The target is UPF0311 protein F2808_04255 from an Actinomycetes bacterium.

Target sequence, which may be one domain of the protein: MAEMPPTPALRYCFTIRAEVDGWMEVGKSGSGTLFFIPITGGQVRGDGFEGTVLHGGGDWATMRSGKDVLEVEARYQIQLNNGVVIDILNTGLTRYAKPGTLEIEYFMTRPHFRVAHPDYDWMTRAVFVGQADSKPDATEIHIFEVVNNA

Starting minibinder sequence: GRPVTYRDLVEAARRGDEDAREILFDMRLMFRAPIYKYLKEKYGDDADAELRRVLLNLTLGEPDPVIAEVMRRQPVYQATGEAFRRLQRRLA

In silico complex, binder last:
């Protein structure tokens, strides 16, 4: 009896370039190997989102035992040029084309934002997706708000 | 025991050591950023091309002075890795 609602749309918001360092192996755990990937800095660009990635965060990433999926769980902050700090928990999946290669066939995330400033409160009241791209020394994440039909 | 060198890894992997093979497999991800940062320091705009060469050598288990130097500079990756520690004990 229920008709499916219209397919949600995506609205581009901003891009984060999170600079990373070498991976520290924590050890085998559960379904794979846990690594810690320091996030050391970076930049944020977008309409109304100019700023930097703060030092001190990281990605608690799990490589599954088949070595074809990396589960990502990044926690860090960005600071916009107007001084506003936004806390980010960004979880997702990197799927490699096959074990033993660096070729990525899928890298998508679901960032969650916490921010107190009223001009950015809308970010705590929406669902987002991230389209990520792995660079040699950084991860670039393009952030899209999931919106009701376009 | 002494730190495991890149030469140790390559030789052990060629002998069939499973820890050495796991380490070499993982290093392509673990060391990518440190290798690239080193290559930017040394080669500037040529760093992307050099990275492709170095990662290929790492994949093939071939000697490479860049890999050796980056491993030497950053021993923390050895101190926390169980496969590294097991291999180090066998080489002692």
């Amino acid at each position: 009896m229920a008709e499916m609602p219209p397919t949600p749309a995506l609205r581009y918001c901003f891009t984060i370039r999170a600079e990373v360092d070498g991976w520290m192996e924590v050890g085998k755990s559960g379904s794979g190997t846990l690594f810690f990937i320091p996030i050391t800095g970076g930049q944020v660009r977008g309409d109304g989102f100019e700023g930097t990635v703060l030092h001190g965060g990281g990605d608690w990433a799990t490589m599954r035992s088949g070595k074809d999926v990396l589960e990502v769980e990044a926690r860090y902050q960005i600071q916009l040029n107007n001084g506003v700090v936004i806390d980010i928990l960004n979880t997702g999946l990197t799927r490699y084309a096959k074990p033993g290669t660096l070729e990525i066939e899928y890298f998508m995330t679901r960032p969650h934002f916490r921010v107190a400033h009223p001009d950015y409160d809308w970010m705590t009241r929406a669902v987002f997706v991230g389209q990520a791209d792995s660079k040699p020394d950084a991860t670039e994440i393009h952030i899209f708000e999931v919106v009701n039909n376009a | 025991g002494r730190p495991v060198t890149y030469r140790d890894l390559v030789e052990a992997a060629r002998r069939g050591d499973e820890d050495a093979r796991e380490i070499l497999f993982d290093m392509r991800l673990m060391f990518r950023a440190p290798i690239y940062k080193y290559l930017k320091e040394k080669y500037g705009d040529d760093a992307d091309a050099e990275l492709r060469r170095v990662l290929l050598n790492l994949t093939l288990g071939e000697p490479d002075p860049v890999i050796a130097e980056v491993m030497r500079r950053q021993p923390v990756y050895q101190a926390t890795g169980e496969a590294f520690r097991r291999l180090q004990r066998r080489l002692a």

All structures and binding effects described here are computed rather than measured, and the predictions may be mistaken.

The first step makes L29M/P34K in helix 2 of the binder, and predicted affinity decreases. The original L29 rests against the target's W23, Y96 and L102, a nonpolar patch that suits leucine. Methionine keeps W23 and L102 but trades Y96 for M63. K34 gives up the proline's contact with target G22 and forms a salt bridge and a hydrogen bond with target D21, while binder Y77 leaves the target's G22–M24 stretch. The new polar bonds may not repay the lost packing, and the parent sequence is retained.

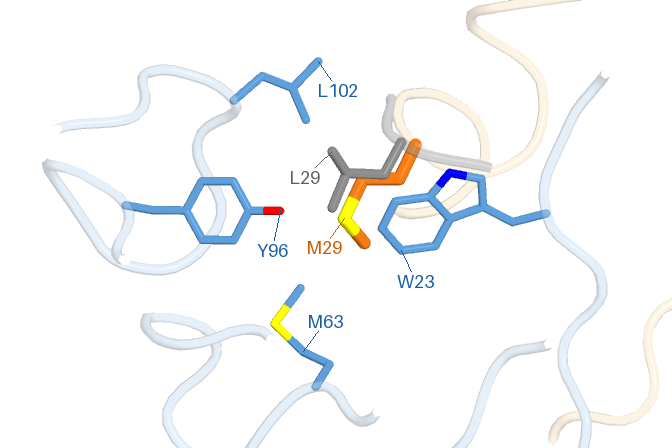
L29M beside target W23, M63, Y96 and L102, with the old side chain in gray, the new one in orange and target residues in blue. In every panel, a dashed line is a polar contact in that particular model; the text follows the consensus of the predictions, so the two can differ.

D26V/Y77W underperforms in silico. Binder D26, in helix 2, has mixed surroundings: it pairs with the target's K67 but lies near the similarly charged E25. Valine removes both interactions and meets target F35. In helix 5, Y77 lies along target G22, W23 and M24, whereas the larger tryptophan finds no lasting contact. Either change could account for the decline, and neither is kept.

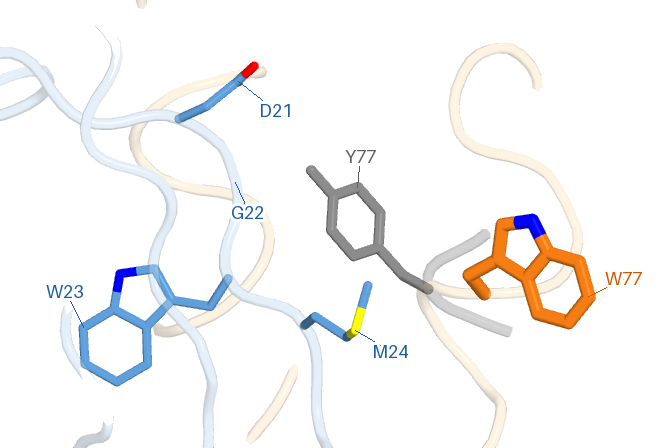
Y77W with target D21, G22, W23 and M24.

With D26N/Y77K at the same positions, predicted affinity is essentially unchanged. Neutral N26 sheds the charge interactions and touches target F35, and K77 makes no persistent contact. Binder F25 and L29 pick up additional nonpolar contacts. The tyrosine can therefore be lost without a net penalty in this combination, perhaps because gains along helix 2 offset it. The parent sequence stays in place.

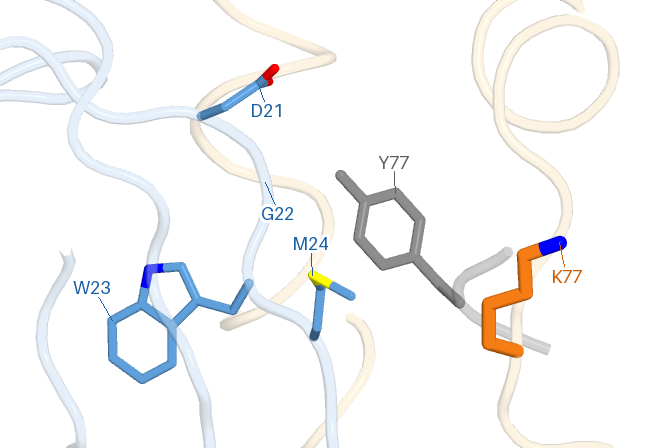
Y77K with target D21, G22, W23 and M24.

The next step, E22S/L29V, is predicted to diminish binding sharply. At binder position 22, in helix 2, a salt bridge to target K28 gives way to hydrogen bonds with target K67. Valine at 29 retains only W23, losing Y96 and L102, and binder Y77 slips off G22 and W23. Valine is shorter than leucine and less comfortable in a helix, so an underfilled patch is a plausible cause, though the lost charge pair may contribute. The pair is dropped.

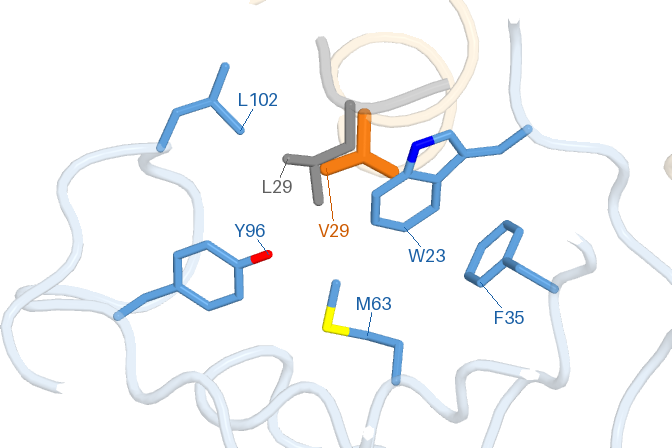
L29V with target W23, F35, M63, Y96 and L102.

For L29W/Y36I, predicted affinity falls steeply. In the parent sequence, L29 sits beside target W23, and Y36, further along helix 2, covers target P136 and D137. The variant cannot be placed reliably on the target, so there are no new contacts to interpret. Tryptophan may be too bulky for the space leucine occupies, but this remains conjecture. Both changes are discarded.

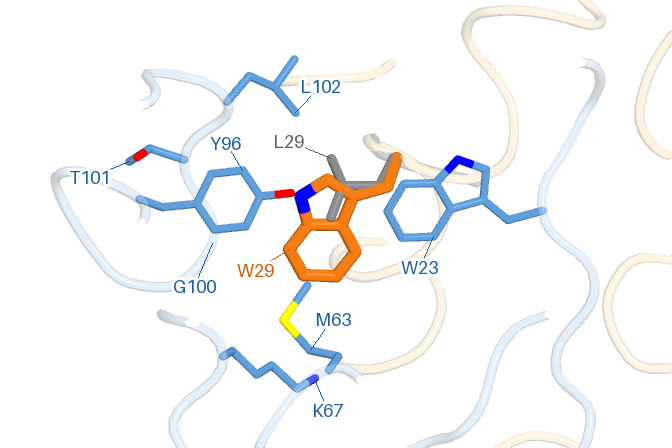
L29W with target W23, M63, K67, Y96, G100, T101 and L102.

R28M/Y36I also underperforms in silico, though less severely. Binder R28, in helix 2, hydrogen-bonds to the backbone of target G100 and leans on L102. Methionine has no equivalent donor and only grazes these loop residues. I36 preserves the tyrosine's contacts with P136 and D137, although binder R32 loses its hydrogen bond to target S134. Because Y36I appears here in a well-defined complex, the preceding collapse more likely reflects L29W. The parent sequence is again retained.

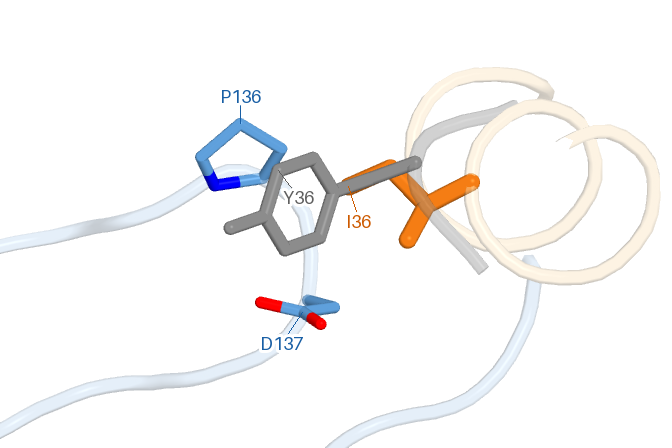
Y36I with target P136 and D137.

Predicted affinity decreases with D26E/M30E. Glutamate at binder position 26 reaches the target's K28 and F35 but remains close to the negative E25. Binder M30, in helix 2, normally nestles against target W23 and F35 while its backbone hydrogen-bonds to that of W23. E30 loses this arrangement and merely brushes G22 and W23. A carboxylate is costly to strip of water and a poor match for an aromatic surface, which probably explains part of the loss. Neither change is carried forward.

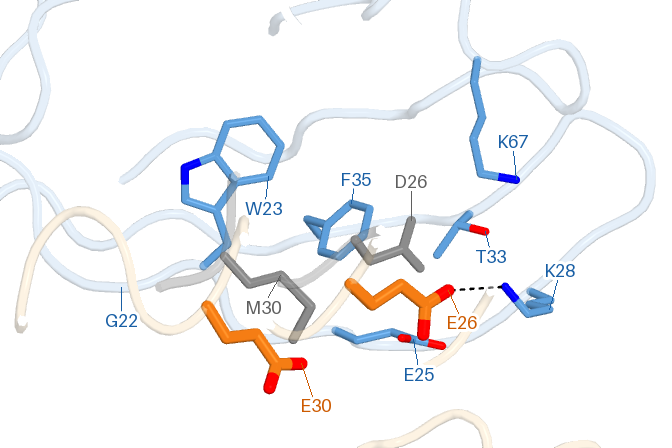
D26E/M30E with target G22, W23, E25, K28, T33, F35 and K67.

R28Q/Y77R is predicted to diminish binding. The shorter Q28 still touches target L102 but lacks the hydrogen bond to the G100 backbone, and R77 keeps only a marginal contact with target M24. Both replacements of binder R28 lose that bond, suggesting that arginine's reach matters. Each comes with a second change, however, so the cost cannot be assigned. The pair is set aside.

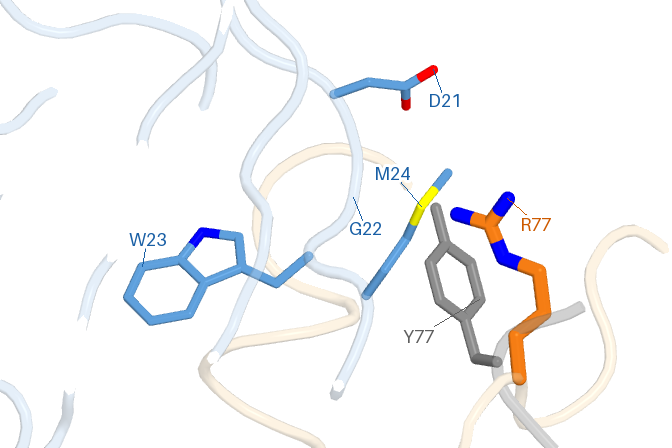
Y77R with target D21, G22, W23 and M24.

The step R21K/L51I outperforms the parent sequence in silico. Binder position 21, in helix 2, has no stable contact with the target as either arginine or lysine. In helix 3, L51 touches target P136, and isoleucine largely withdraws from it. Elsewhere, binder F25 gains target L102 and binder D26 switches its salt bridge from K67 to K28, while binder A33 loses V20 and D137. These contacts do not clearly explain the gain, which may come from a small adjustment in how the helices sit. R21K/L51I becomes the new parent sequence.

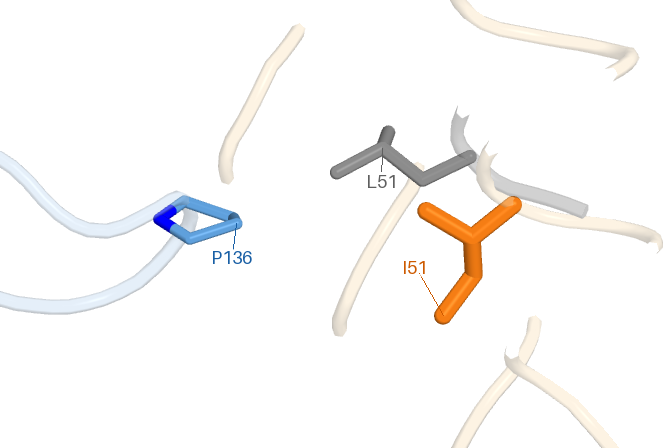
L51I with target P136.

On this background, predicted affinity decreases markedly with E22N/F25L. Binder E22 now forms salt bridges with target K28 and K67, whereas neutral asparagine scarcely reaches K67. The ring of binder F25, a turn along helix 2, spreads over target K67, G100 and L102, but leucine keeps only G100. Binder R28 also loses L102 and its backbone hydrogen bond, now to target T101. Charge pairing and broad packing disappear together, so either could be responsible. The changes are not kept.

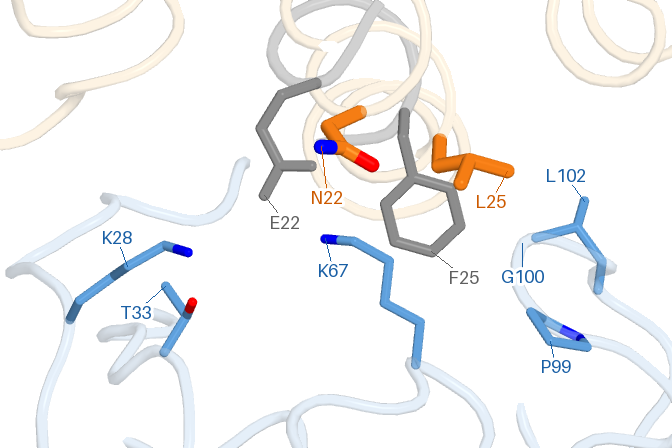
E22N/F25L with target K28, T33, K67, P99, G100 and L102.

D26K/L58I is predicted to boost binding. Reversing the charge at binder position 26 gives up the salt bridge to target K28 but turns the repulsion from target E25 into a salt bridge, and the lysine's long chain lies against E25 and F35. Binder L29 gains a backbone hydrogen bond to target W23, and A33 recovers V20 and D137. Position 58, in helix 3, stays clear of the target with either residue. The charge reversal is the likelier source of the gain, although it is not tested alone. Both changes join the parent sequence.

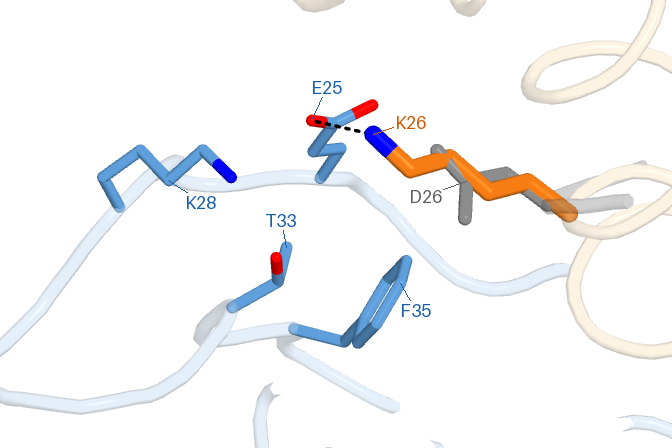
D26K with target E25, K28, T33 and F35.

M30R/R32L underperforms in silico by a wide margin. Like glutamate before it, arginine at binder position 30 hardly meets target G22 and W23, and it loses methionine's fit against W23 and F35 along with its backbone hydrogen bond. Binder R32, in helix 2, bonds to target S134 and the backbone of K135, but leucine can only preserve the contact with P136. The pair puts a charge on a nonpolar surface and a hydrocarbon where hydrogen bonds were made, and both probably hurt. It is rejected.

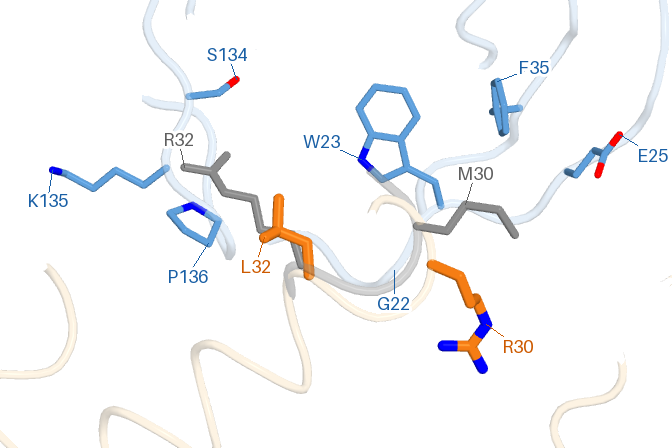
M30R/R32L with target G22, W23, E25, F35, S134, K135 and P136.

With L29F/G61A, predicted affinity drops substantially. Phenylalanine touches target W23, M63, Y96 and L102, a wider spread than leucine's. Yet the backbone hydrogen bond to W23 disappears, binder F25 loses L102, and binder Y77 loses G22 and W23. The ring may gain its contacts by displacing its neighbours. Position 61 lies in a binder loop and does not engage the target, though replacing glycine could strain that loop. The parent sequence stands.

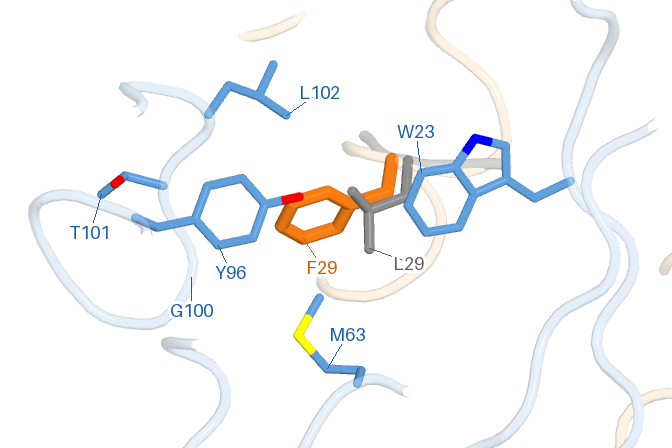
L29F with target W23, M63, Y96, G100, T101 and L102.

A33R/I51M is predicted to diminish binding strongly. Binder A33, in helix 2, fits against target V20, D21 and D137. Arginine keeps these contacts and adds a hydrogen bond to the V20 backbone, while M51 restores packing with target P136. However, binder L29 and M30 lose their backbone hydrogen bonds to target W23, and R32 loses its bond to K135. Despite the acidic residues nearby, a long side chain at 33 may wedge the helix out of position. Neither change is adopted.

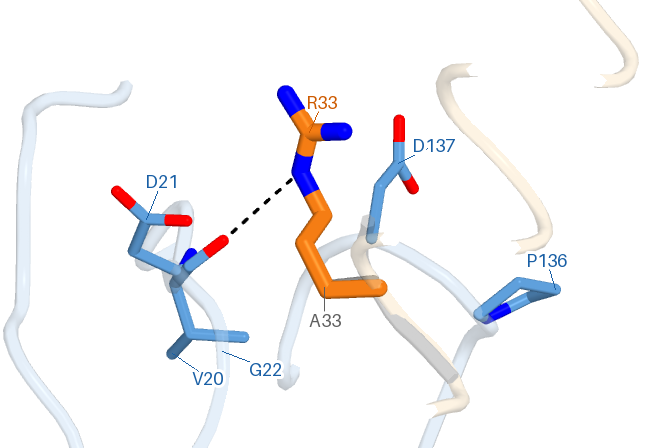
A33R with target V20, D21, G22, P136 and D137.

Predicted affinity also decreases greatly for K26V/K37R. Valine at binder position 26 retains target F35 but forfeits the salt bridge and packing with E25. In helix 2, R37 reproduces the lysine's salt bridge to target D21 and hydrogen bond to the V20 backbone. Meanwhile, binder L29 loses its backbone bond to target W23, and M30 loses its packing there. The evidence points toward the loss of K26, though the bulkier R37 cannot be excluded, and the pair is not kept.

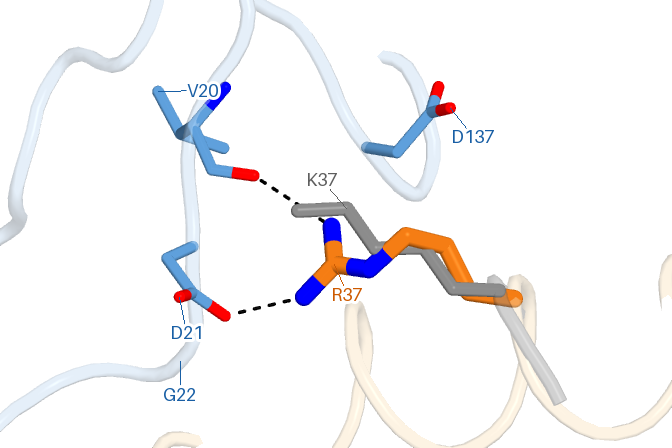
K37R with target V20, D21, G22 and D137.

The best design overall carries R21K/D26K/L51I/L58I. It outperforms the starting sequence in silico, and its interface is predicted with confidence.

Final sequence: GRPVTYRDLVEAARRGDEDAKEILFKMRLMFRAPIYKYLKEKYGDDADAEIRRVLLNITLGEPDPVIAEVMRRQPVYQATGEAFRRLQRRLA

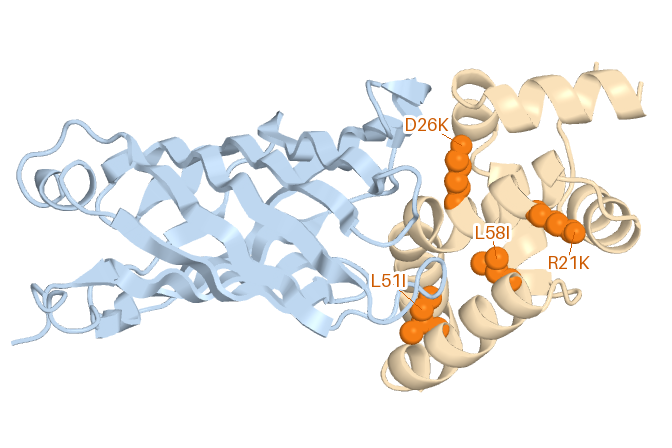
The final complex, with the target in pale blue, the binder in pale orange and the side chains that differ from the start as orange spheres.

For this target, the predictions favor an interface carried by binder helix 2, with a nonpolar centre and polar flanks. At the centre, L29 and M30 fit around target W23 and hydrogen-bond to it through their backbones, while F25 covers target K67, G100 and L102. On the flanks, the preferred residues are an acid at 22 for target K67, lysine at 26 for E25, arginine at 28 for the G100–T101 backbone, arginine at 32 for S134 and K135, and lysine at 37 for D21. A small residue at 33 appears to let the helix sit close. P34, Y36 and Y77 add packing at the edges, although Y77 is replaceable in at least one combination.

Since every step makes paired changes, these preferences are inferences. The predictions argue against resizing L29, placing either charge at 30, enlarging A33, leaving an acid at 26 beside target E25, and accepting new local contacts at the expense of the backbone bonds to target W23.